User: The target is the RWD domain of the eIF-2-alpha kinase GCN2 from Arabidopsis thaliana.

Target sequence: EEITALSAIFQEDCKVVSDSRSPPQIAIKLRPYSKDMGYEDTDISAMLIVRCLPGYPYKCPKLQITPEQGLTTADAEKLLSLLEDQANSNAREGRVMIFNLVEAAQEFLSEI

Starting antibody Fv, with heavy (HC) and light (LC) chains each numbered sequentially: VH: QVQLQESGPGLVKPSETLSLTCTVSGFIVVLQYWHWVRQAPGKGLEWLGVIIGDDLALYNTPFTSRLTISVDTSKNQFSLKLSSVTAADTAVYYCARSNDNAFDHWGQGTLVTVSS VL: EIVLTQSPDFQSVTPKEKVTITCRASQSVKKNLHWYQQKPDQSPKLLIKHASKLESGIPSRFSGSGSGTDFTLTINSLEAEDAATYYCQQAGLLTATFGQGTKLEIK

Predicted complex (target, then binder):
């Protein structure tokens, strides 16, 4: 249900990776927010990778940030730390969280 | 500077597993997009798959049942295993890095021949 | 599934001439199309990224254009060292596809 909503919202910027050899993972291309429909003429992007472990959403997913364009390794580390904190908060309450993580990431990228 | 170097046996018997390693310098392997691409003699380039981080791999459709790409972070290496090889798997194998969806760094390539 | 079709497959050209190679995608790839040069017995070399952005260190005689489904690589005033095979490449999220290649020979 959450995966279906993410694919509908992010379309070509969201991919669900599933094979018989690994747990399902979700890859989402992150870009800064744009007031003009979320398409940004900046050269800033990164990839968020989310692995939902058994027990999600009560169990924190494994998160990874891979910088792509316009993002330093240091900023990627700050972003990951911010998302891990938010994931832990949502997991304590058993809330599905990936859309909220993506929104927080987009806001972070818009401020740099 | 980024450098990529393929290594592994140049000859593999049919039905066995082709195994190659790419040694990376100049980047930390788990922070980038690492690919394998091959080229049969006289033919074009064929993308095989990618590994991102330490364990997210995606494979080109014809290879999903035979191909494994993995990372060894302690050696800053990533590897390819292609099982059940036939003569059709004879090719030059390249490791490559992508940045912003383009392959900006390539290894020198290594020829692997599948023959009895 | 996106298919890239290059034209021509092969072209014999005279030095100093302008050469145009095309790549057509089976569906829109926006500007996510890249060009590579491969000389005999060498690894591919990135020339142009995102349809038109020249990679650092590549001579200015190379240029690219296009968007959507139709893309062009242009070599102005061809040099002898430009004899090579040229590939276009598109990327989806995490995936990649190459065109079949265009071989240029010098007369």
């Amino acid at each position: 249900e959450e995966i279906t909503a993410l694919s509908a919202i992010f379309q070509e910027d969201c991919k669900v990776v599933s094979d018989s050899r690994s747990p399902p993972q979700i890859a989402i291309k992150l870009r800064p927010y744009s007031k003009d429909m979320g398409y940004e003429d900046t050269d800033i992007s990164a990839m968020l990778i989310v692995r939902c472990l058994p027990g999600y959403p009560y169990k924190c997913p494994k998160l990874q940030i891979t910088p792509e364009q316009g993002l330093t390794t240091a900023d990627a580390e700050k972003l990951l730390s911010l998302l891990e904190d938010q994931a832990n908060s949502n997991a304590r309450e058993g809330r599905v969280m990936i859309f909220n993580l993506v929104e927080a990431a987009q806001e972070f990228l818009s401020e740099i | 500077q980024v450098q990529l170097q393929e290594s592994g046996p140049g000859l593999v018997k049919p039905s066995e597993t082709l195994s190659l390693t790419c040694t990376v310098s100049g980047f930390i392997v788990v922070l980038q997009y690492w690919h394998w691409v091959r080229q049969a003699p006289g033919k074009g380039l064929e993308w095989l798959g990618v590994i991102i981080g330490d364990d997210l791999a995606l494979y080109n459709t014809p290879f999903t049942s035979r191909l494994t790409i993995s990372v060894d972070t302690s050696k800053n290496q990533f590897s390819l295993k292609l099982s059940s090889v036939t003569a059709a798997d004879t090719a030059v194998y390249y490791c490559a890095r992508s940045n912003d969806n383009a392959f900006d760094h390539w290894g020198q390539g290594t020829l692997v021949t599948v023959s009895s | 599934e996106i298919v890239l079709t290059q034209s021509p497959d092969f072209q014999s050209v005279t030095p100093k001439e302008k050469v145009t190679i095309t790549c057509r995608a089976s569906q829109s790839v926006k500007k996510n199309l890249h060009w590579y040069q491969q000389k005999p017995d060498q690894s591919p070399k990135l020339l142009i990224k995102h349809a038109s952005k020249l990679e650092s260190g590549i001579p200015s005689r190379f240029s690219g254009s296009g968007s959507g489904t139709d893309f062009t690589l242009t070599i102005n005033s061809l040099e002898a060292e430009d004899a090579a095979t040229y590939y276009c490449q598109q990327a989806g999220l995490l995936t990649a596809t190459f065109g079949q290649g265009t071989k240029l020979e010098i007369k």

Model: All structures and binding effects described here are computed predictions rather than measurements.

User: What do HC Leu31 to Ala and HC Ile52 to Thr do?

Model: HC Leu31 grazes target Thr66 and Pro67, while HC Ile52 rests against target Ile49. The predicted effect is neutral, so the starting design remains the incumbent. Alanine keeps the faint contacts, and threonine hydrogen-bonds to target Thr66, perhaps offsetting the lost hydrophobic packing.

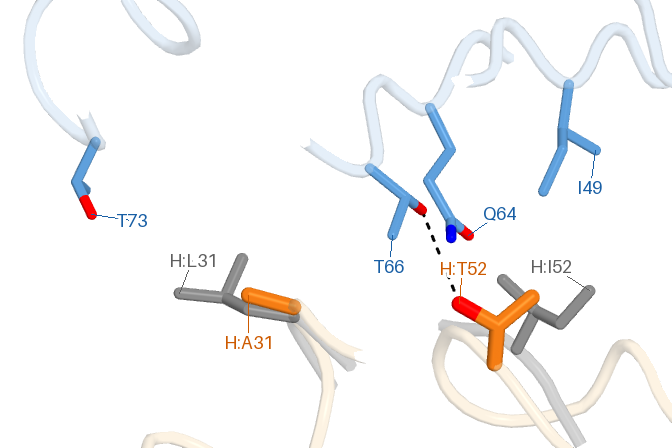
HC Ile52 to Thr and Leu31 to Ala, with old side chains gray, new ones orange, and target Ile49, Gln64, Thr66 and Thr73 blue. Here and below, any dashes link polar atoms that lie close in one sampled model; the text follows the consensus of the predictions, so the two can differ.

User: What about HC Tyr33 to Ser, Asp55 to Trp, Leu56 to Glu and Asp100 to Leu?

Model: HC Tyr33 contacts target Met47, Thr66 and Glu68, and HC Asp55 pairs with target Arg51 and Lys62. HC Leu56 covers target Val17, Gln25 and Ile49, while HC Asp100 meets target Gln69 near Glu68. This variant is predicted to diminish binding. Its placement is uncertain, but losing salt bridges and putting charge against hydrophobic residues are plausible costs.

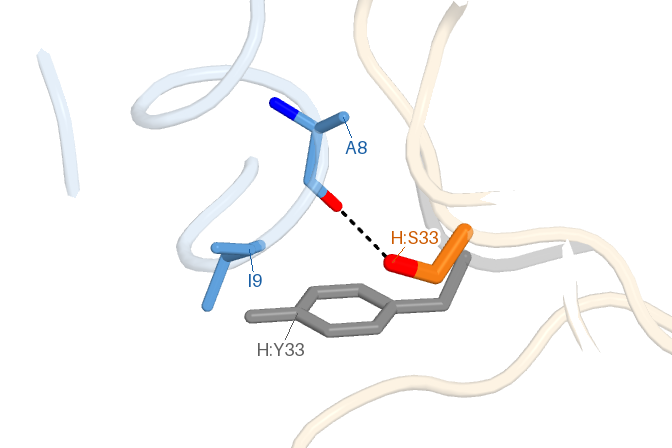
HC Tyr33 to Ser, with the old binder overlaid on the new pose, near target Ala8 and Ile9.

User: And HC Leu58 to Asp with LC Leu93 to Phe?

Model: HC Leu58 lies against target Lys15. LC Leu93, in CDR-L3, fills a patch of target Asp13, Cys14, Lys15, Ala27, Lys29 and Met47. The predicted effect is negative, and there is no reliable pose to explain why.

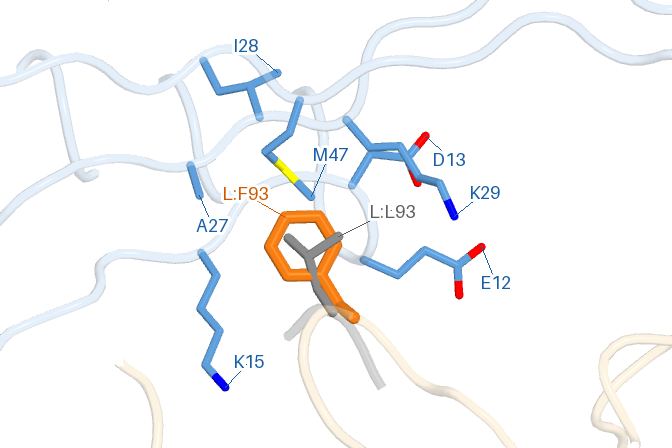
LC Leu93 to Phe, with target residues including Asp13, Lys15, Ala27 and Met47.

User: What if HC Leu58 to Asp comes with HC Asn101 to Gly?

Model: HC Leu58, in CDR-H2, touches target Lys15, and HC Asn101, in CDR-H3, brushes target Lys29. The pair is predicted to boost binding slightly and becomes the incumbent. Aspartate keeps the packing and adds a salt bridge to Lys15, while glycine makes no lasting contact. Charge pairing may help, though the glycine could also matter.

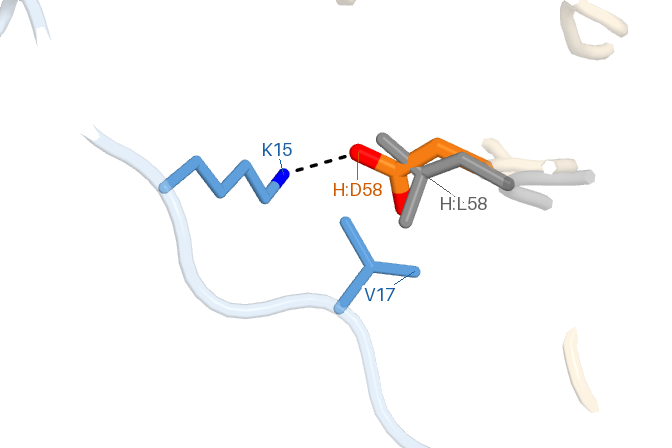
HC Leu58 to Asp beside target Lys15 and Val17.

User: How does LC Leu93 to Phe fare alone now?

Model: The leucine occupies the patch around target Ala27 and Met47. Predicted binding is about unchanged, so leucine stays. Phenylalanine keeps those contacts and reaches target Ile28, suggesting room for a larger hydrophobic group. This variant differs from the earlier phenylalanine variant only by HC Gly101, hinting that the glycine helps here.

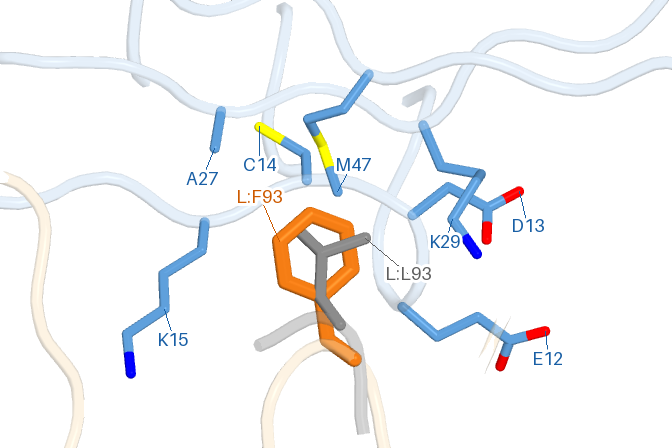
LC Leu93 to Phe amid target Asp13, Cys14, Lys15, Ala27, Lys29 and Met47.

User: What about HC Asp100 to Arg with LC Leu93 to Gln?

Model: HC Asp100 now forms a salt bridge with target Lys29 and touches Gln69, though it sits near the like-charged Glu68. LC Leu93 fills its usual patch. The predicted effect is strongly negative, with no dependable pose. Arginine may repel target Lys29, and glutamine may suit the patch poorly.

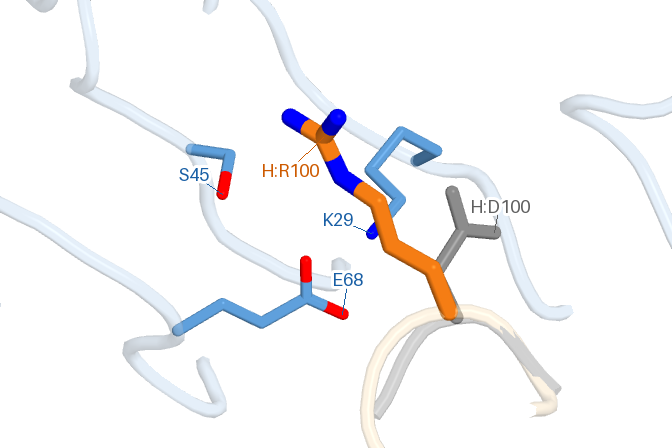
HC Asp100 to Arg, with the old binder overlaid on the new pose, near target Lys29, Ser45 and Glu68.

User: And HC Leu31 to Thr, Leu56 to Ala and Asn99 to Gln, plus LC Leu93 to Lys?

Model: HC Leu31 skims target Ile65 through Pro67, and HC Asn99 skims target Glu68 and Gln69. HC Leu56 and LC Leu93 pack around target Val17 and Ala27, respectively. The variant is predicted to diminish binding greatly. The new contacts are unresolved, but shrinking one packing leucine and charging the other beside target lysines could both hurt.

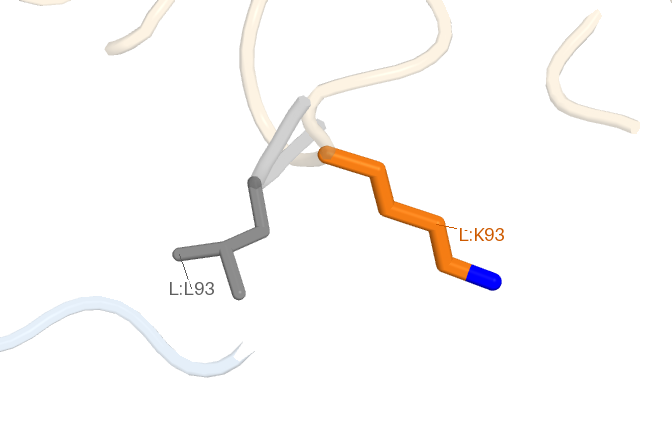
LC Leu93 to Lys, with the old binder overlaid on the new pose and no target residue near enough to draw.

User: What of HC Leu31 to Asn and Asp100 to Asn, with LC Lys30 to Arg and Leu93 to Phe?

Model: HC Asp100 and LC Lys30 form salt bridges with target Lys29 and Glu12, respectively, and both leucines sit as before. The predicted effect is strongly negative, and no trustworthy pose emerges. Since the phenylalanine is tolerated alone, suspicion falls on the other mutations or their combination, perhaps the lost charge at HC 100.

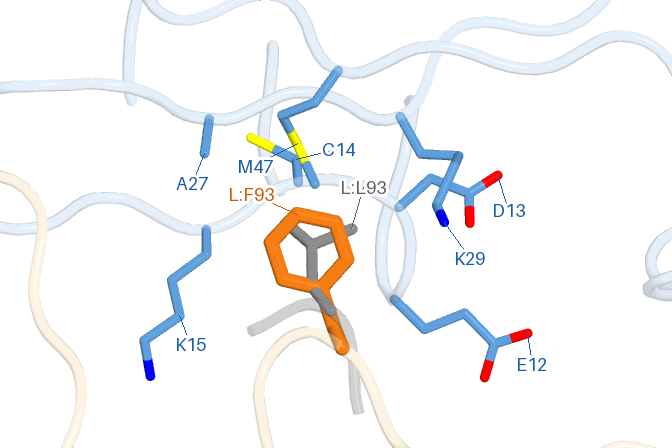
LC Leu93 to Phe, with target residues including Glu12, Lys15, Lys29 and Met47.

User: What does HC Asp58 to Tyr do?

Model: The aspartate forms a salt bridge with target Lys15. The predicted effect is neutral, and the incumbent stands. Tyrosine hydrogen-bonds to Lys15 and lies against it and target Val17, apparently an even trade.

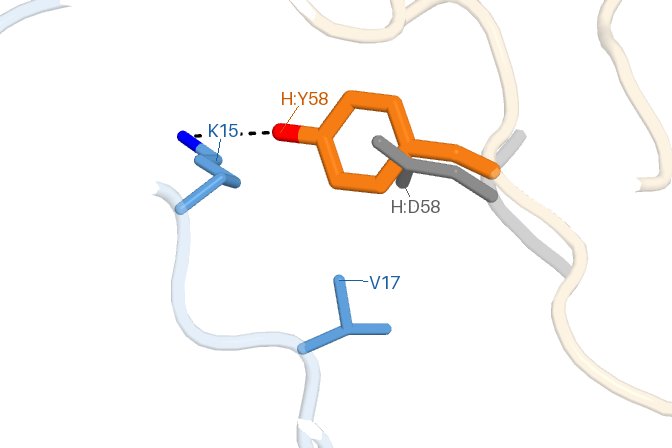
HC Asp58 to Tyr beside target Lys15 and Val17.

User: And HC Asp54 to Val with LC Lys53 to Asn?

Model: The original residues form salt bridges with target Lys62 and Asp43, respectively. Predicted binding hardly moves, and neither mutation is kept. Valine only grazes target Gln64 and asparagine has no stable contact, so these bridges seem dispensable, as solvent-exposed ones often are.

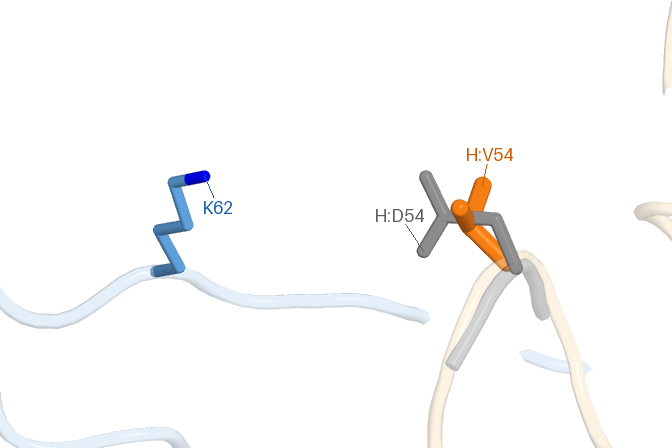
HC Asp54 to Val near target Lys62.

User: What about HC Tyr33 to Val?

Model: This CDR-H1 tyrosine lies against target Met47, Thr66 and Glu68, hydrogen-bonding to the last. The mutation is predicted to boost binding greatly and joins the incumbent. Valine itself scarcely reaches Thr66, but the backbones of HC Val30 and Leu31 gain hydrogen bonds to target Gln64 and Thr66, and HC Asp54 pairs with target Arg51. Removing the bulky ring probably lets the loop settle against the target strand.

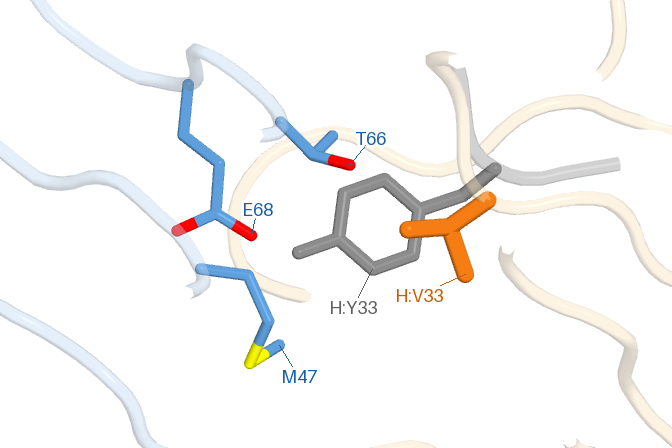
HC Tyr33 to Val beside target Met47, Thr66 and Glu68.

User: How does HC Asp58 to Tyr fare on this background?

Model: The aspartate still pairs with target Lys15. The predicted effect is probably negative, so aspartate stays. Tyrosine again contacts target Lys15 and Val17, but the new CDR-H1 backbone hydrogen bonds disappear, perhaps because the ring shifts how the antibody sits.

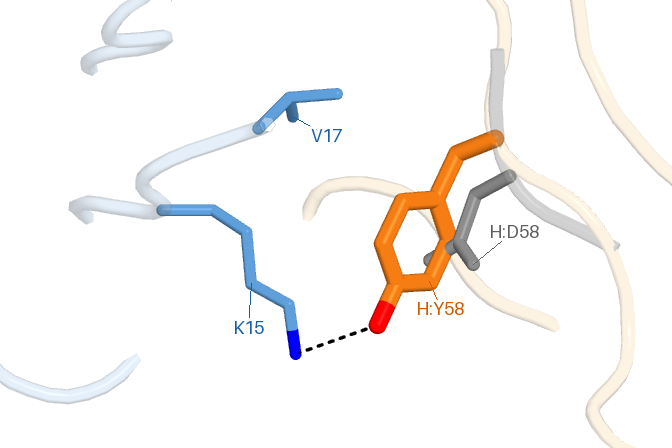
HC Asp58 to Tyr with target Lys15 and Val17.

User: What about HC Ile28 to Arg, Val30 to Thr, Ile52 to Leu and Ala57 to Thr?

Model: HC Ile28 and Ala57 make no persistent contact, HC Val30 bonds through its backbone to target Gln64, and HC Ile52 touches target Met47 and Ile49. The predicted effect is positive, and all four carry forward. HC Thr30 keeps the backbone bond, HC Leu52 rests on target Ile49, HC Thr57 brushes target Lys15, and HC Arg28 finds no steady partner. These contacts do not explain the gain, and no single mutation can take credit.

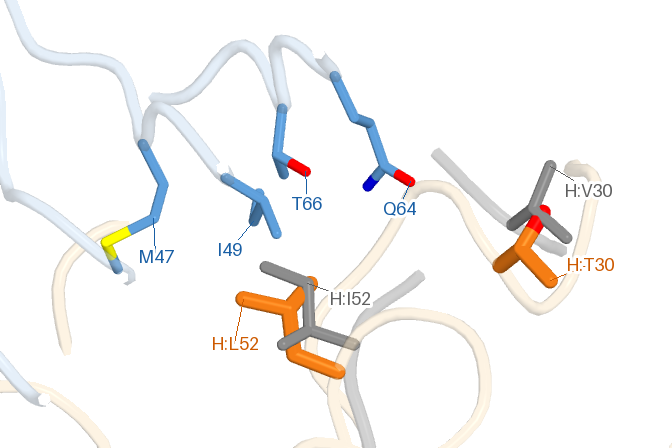
HC Ile52 to Leu and Val30 to Thr, with target Met47, Ile49, Gln64 and Thr66.

User: And HC Leu56 to Gln with LC Lys53 to Tyr?

Model: HC Leu56 covers target Lys15, Val17 and Gln25, while LC Lys53 now only skims target Asp43 and Gln69. The pair is predicted to diminish binding sharply. Glutamine retains only Val17, and HC Leu31 loses its bond to target Thr66. Tyrosine gains packing and backbone hydrogen bonds around target Tyr39 and Glu40, which may pull the antibody out of position or simply fail to repay the lost leucine.

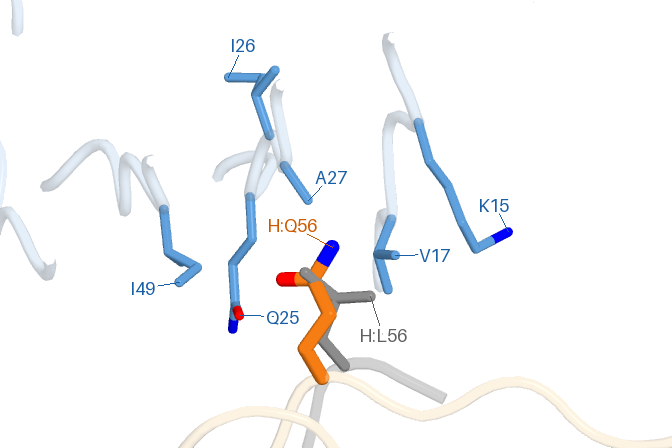
HC Leu56 to Gln, with target residues including Lys15, Val17, Gln25 and Ile49.

User: What do HC Asp54 to Glu, Asp55 to Glu, Asn99 to Asp and Asp100 to Asn do?

Model: HC Asp54 grazes target Arg51, HC Asp55 bonds to target Arg51 and Gln25, and HC Asn99 meets target Glu68 and Gln69. HC Asp100 now bridges target Lys29 and Arg31 and hydrogen-bonds to Ser45, Gln69 and, through its backbone, Glu68. The predicted effect is negative. HC Glu54 loses contact, Glu55 keeps only its salt bridge, and Asp99 holds similar contacts. HC Asn100 is left with a hydrogen bond to target Lys29, so the dismantled network there is a likely cost.

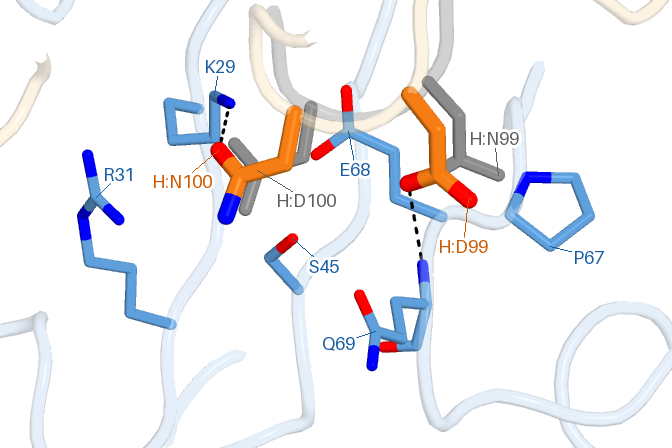
HC Asp100 to Asn and Asn99 to Asp, near target Lys29, Arg31, Ser45, Glu68 and Gln69.

User: What about LC Gly92 to Asn?

Model: The glycine has no regular target contact. The mutation is predicted to diminish binding. Asparagine just reaches target Glu12 and nearby LC residues gain contacts, but HC Leu31 loses its hold on target Gln64 and Thr66. A side chain here may reshape CDR-L3 at the heavy chain's expense.

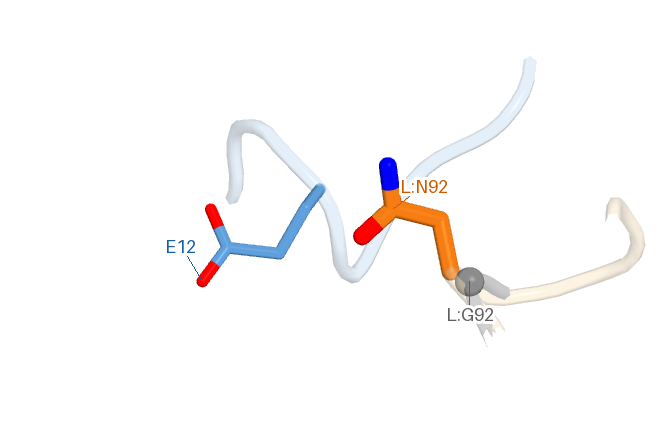
LC Gly92 to Asn near target Glu12.

User: And HC Asp58 to Tyr on the present incumbent?

Model: The aspartate retains its salt bridge to target Lys15. Predicted binding is about the same, so it stays. Tyrosine lies against target Lys15 and Val17. The CDR-H1 backbone bonds vanish again, possibly balanced by new bonds from HC Asp54 to target Lys62 and Gln64.

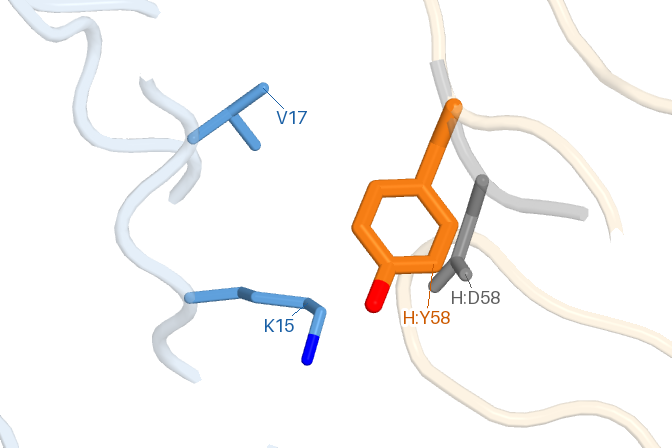
HC Asp58 to Tyr next to target Lys15 and Val17.

User: What about HC Thr30 to Gln, Leu52 to Tyr, Asn99 to Tyr and Asp100 to Glu?

Model: HC Thr30 bonds to target Gln64, HC Leu52 touches target Ile49, HC Asn99 meets target Glu68 and Gln69, and HC Asp100 holds its polar network. The predicted effect is strongly negative. The pose is too uncertain to read, but the rings may crowd the interface, and the longer glutamate may misplace its charge.

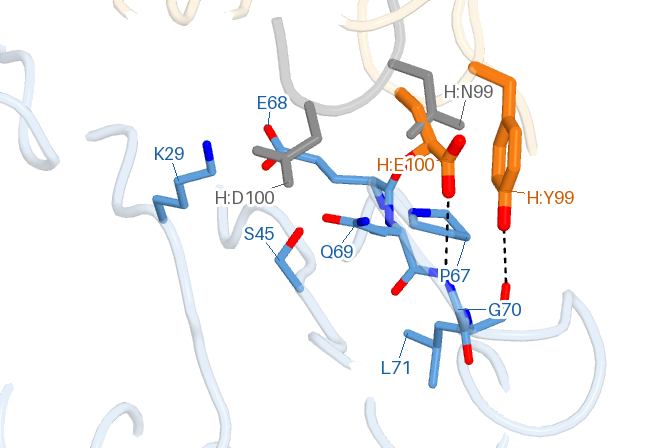
HC Asp100 to Glu and Asn99 to Tyr, with target residues including Lys29, Ser45, Glu68 and Gln69.

User: Which design is best overall, and what does this target want?

Model: The best is the incumbent: VH: QVQLQESGPGLVKPSETLSLTCTVSGFRVTLQVWHWVRQAPGKGLEWLGVILGDDLTDYNTPFTSRLTISVDTSKNQFSLKLSSVTAADTAVYYCARSNDGAFDHWGQGTLVTVSS VL: EIVLTQSPDFQSVTPKEKVTITCRASQSVKKNLHWYQQKPDQSPKLLIKHASKLESGIPSRFSGSGSGTDFTLTINSLEAEDAATYYCQQAGLLTATFGQGTKLEIK

It carries HC Ile28 to Arg, Val30 to Thr, Tyr33 to Val, Ile52 to Leu, Ala57 to Thr, Leu58 to Asp and Asn101 to Gly, with LC unchanged. Together these are predicted to boost binding greatly over the start, with moderate confidence in the modelled interface.

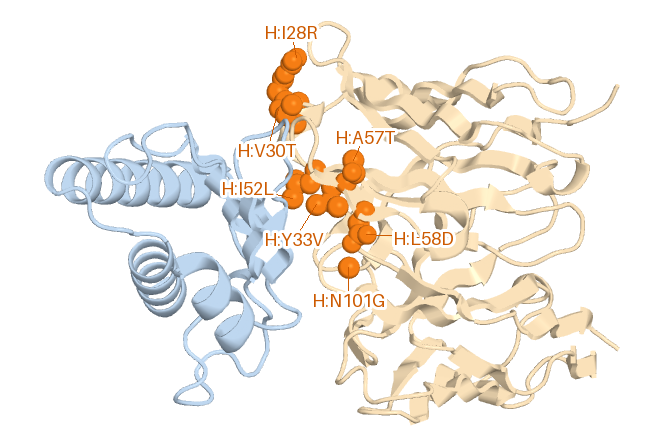
The final complex, with the target pale blue, the binder pale orange and mutated side chains as orange spheres.

The predictions favor a compact side chain such as valine at HC 33, with the backbone of HC 30 and 31 bonding to target Gln64 and Thr66. They favor hydrophobic packing on the target's strands: leucine at HC 52 against Ile49, leucine at HC 56 against Val17, and leucine or phenylalanine at LC 93 against Ala27 and Met47.

Around that core, they favor aspartates facing basic target residues, with HC 100 at Lys29 and Arg31, HC 55 at Arg51, and HC 58 at Lys15, where tyrosine offers no gain. HC Asn99 and LC His50 hold target Gln69, and LC Lys30 pairs with target Glu12.

The predictions argue against asparagine in place of LC Gly92 and, from combined mutations only, against replacing HC Asp100 or putting polar residues at HC 56 or LC 93. Extra contacts elsewhere bring no predicted gain when the CDR-H1 backbone loses its grip.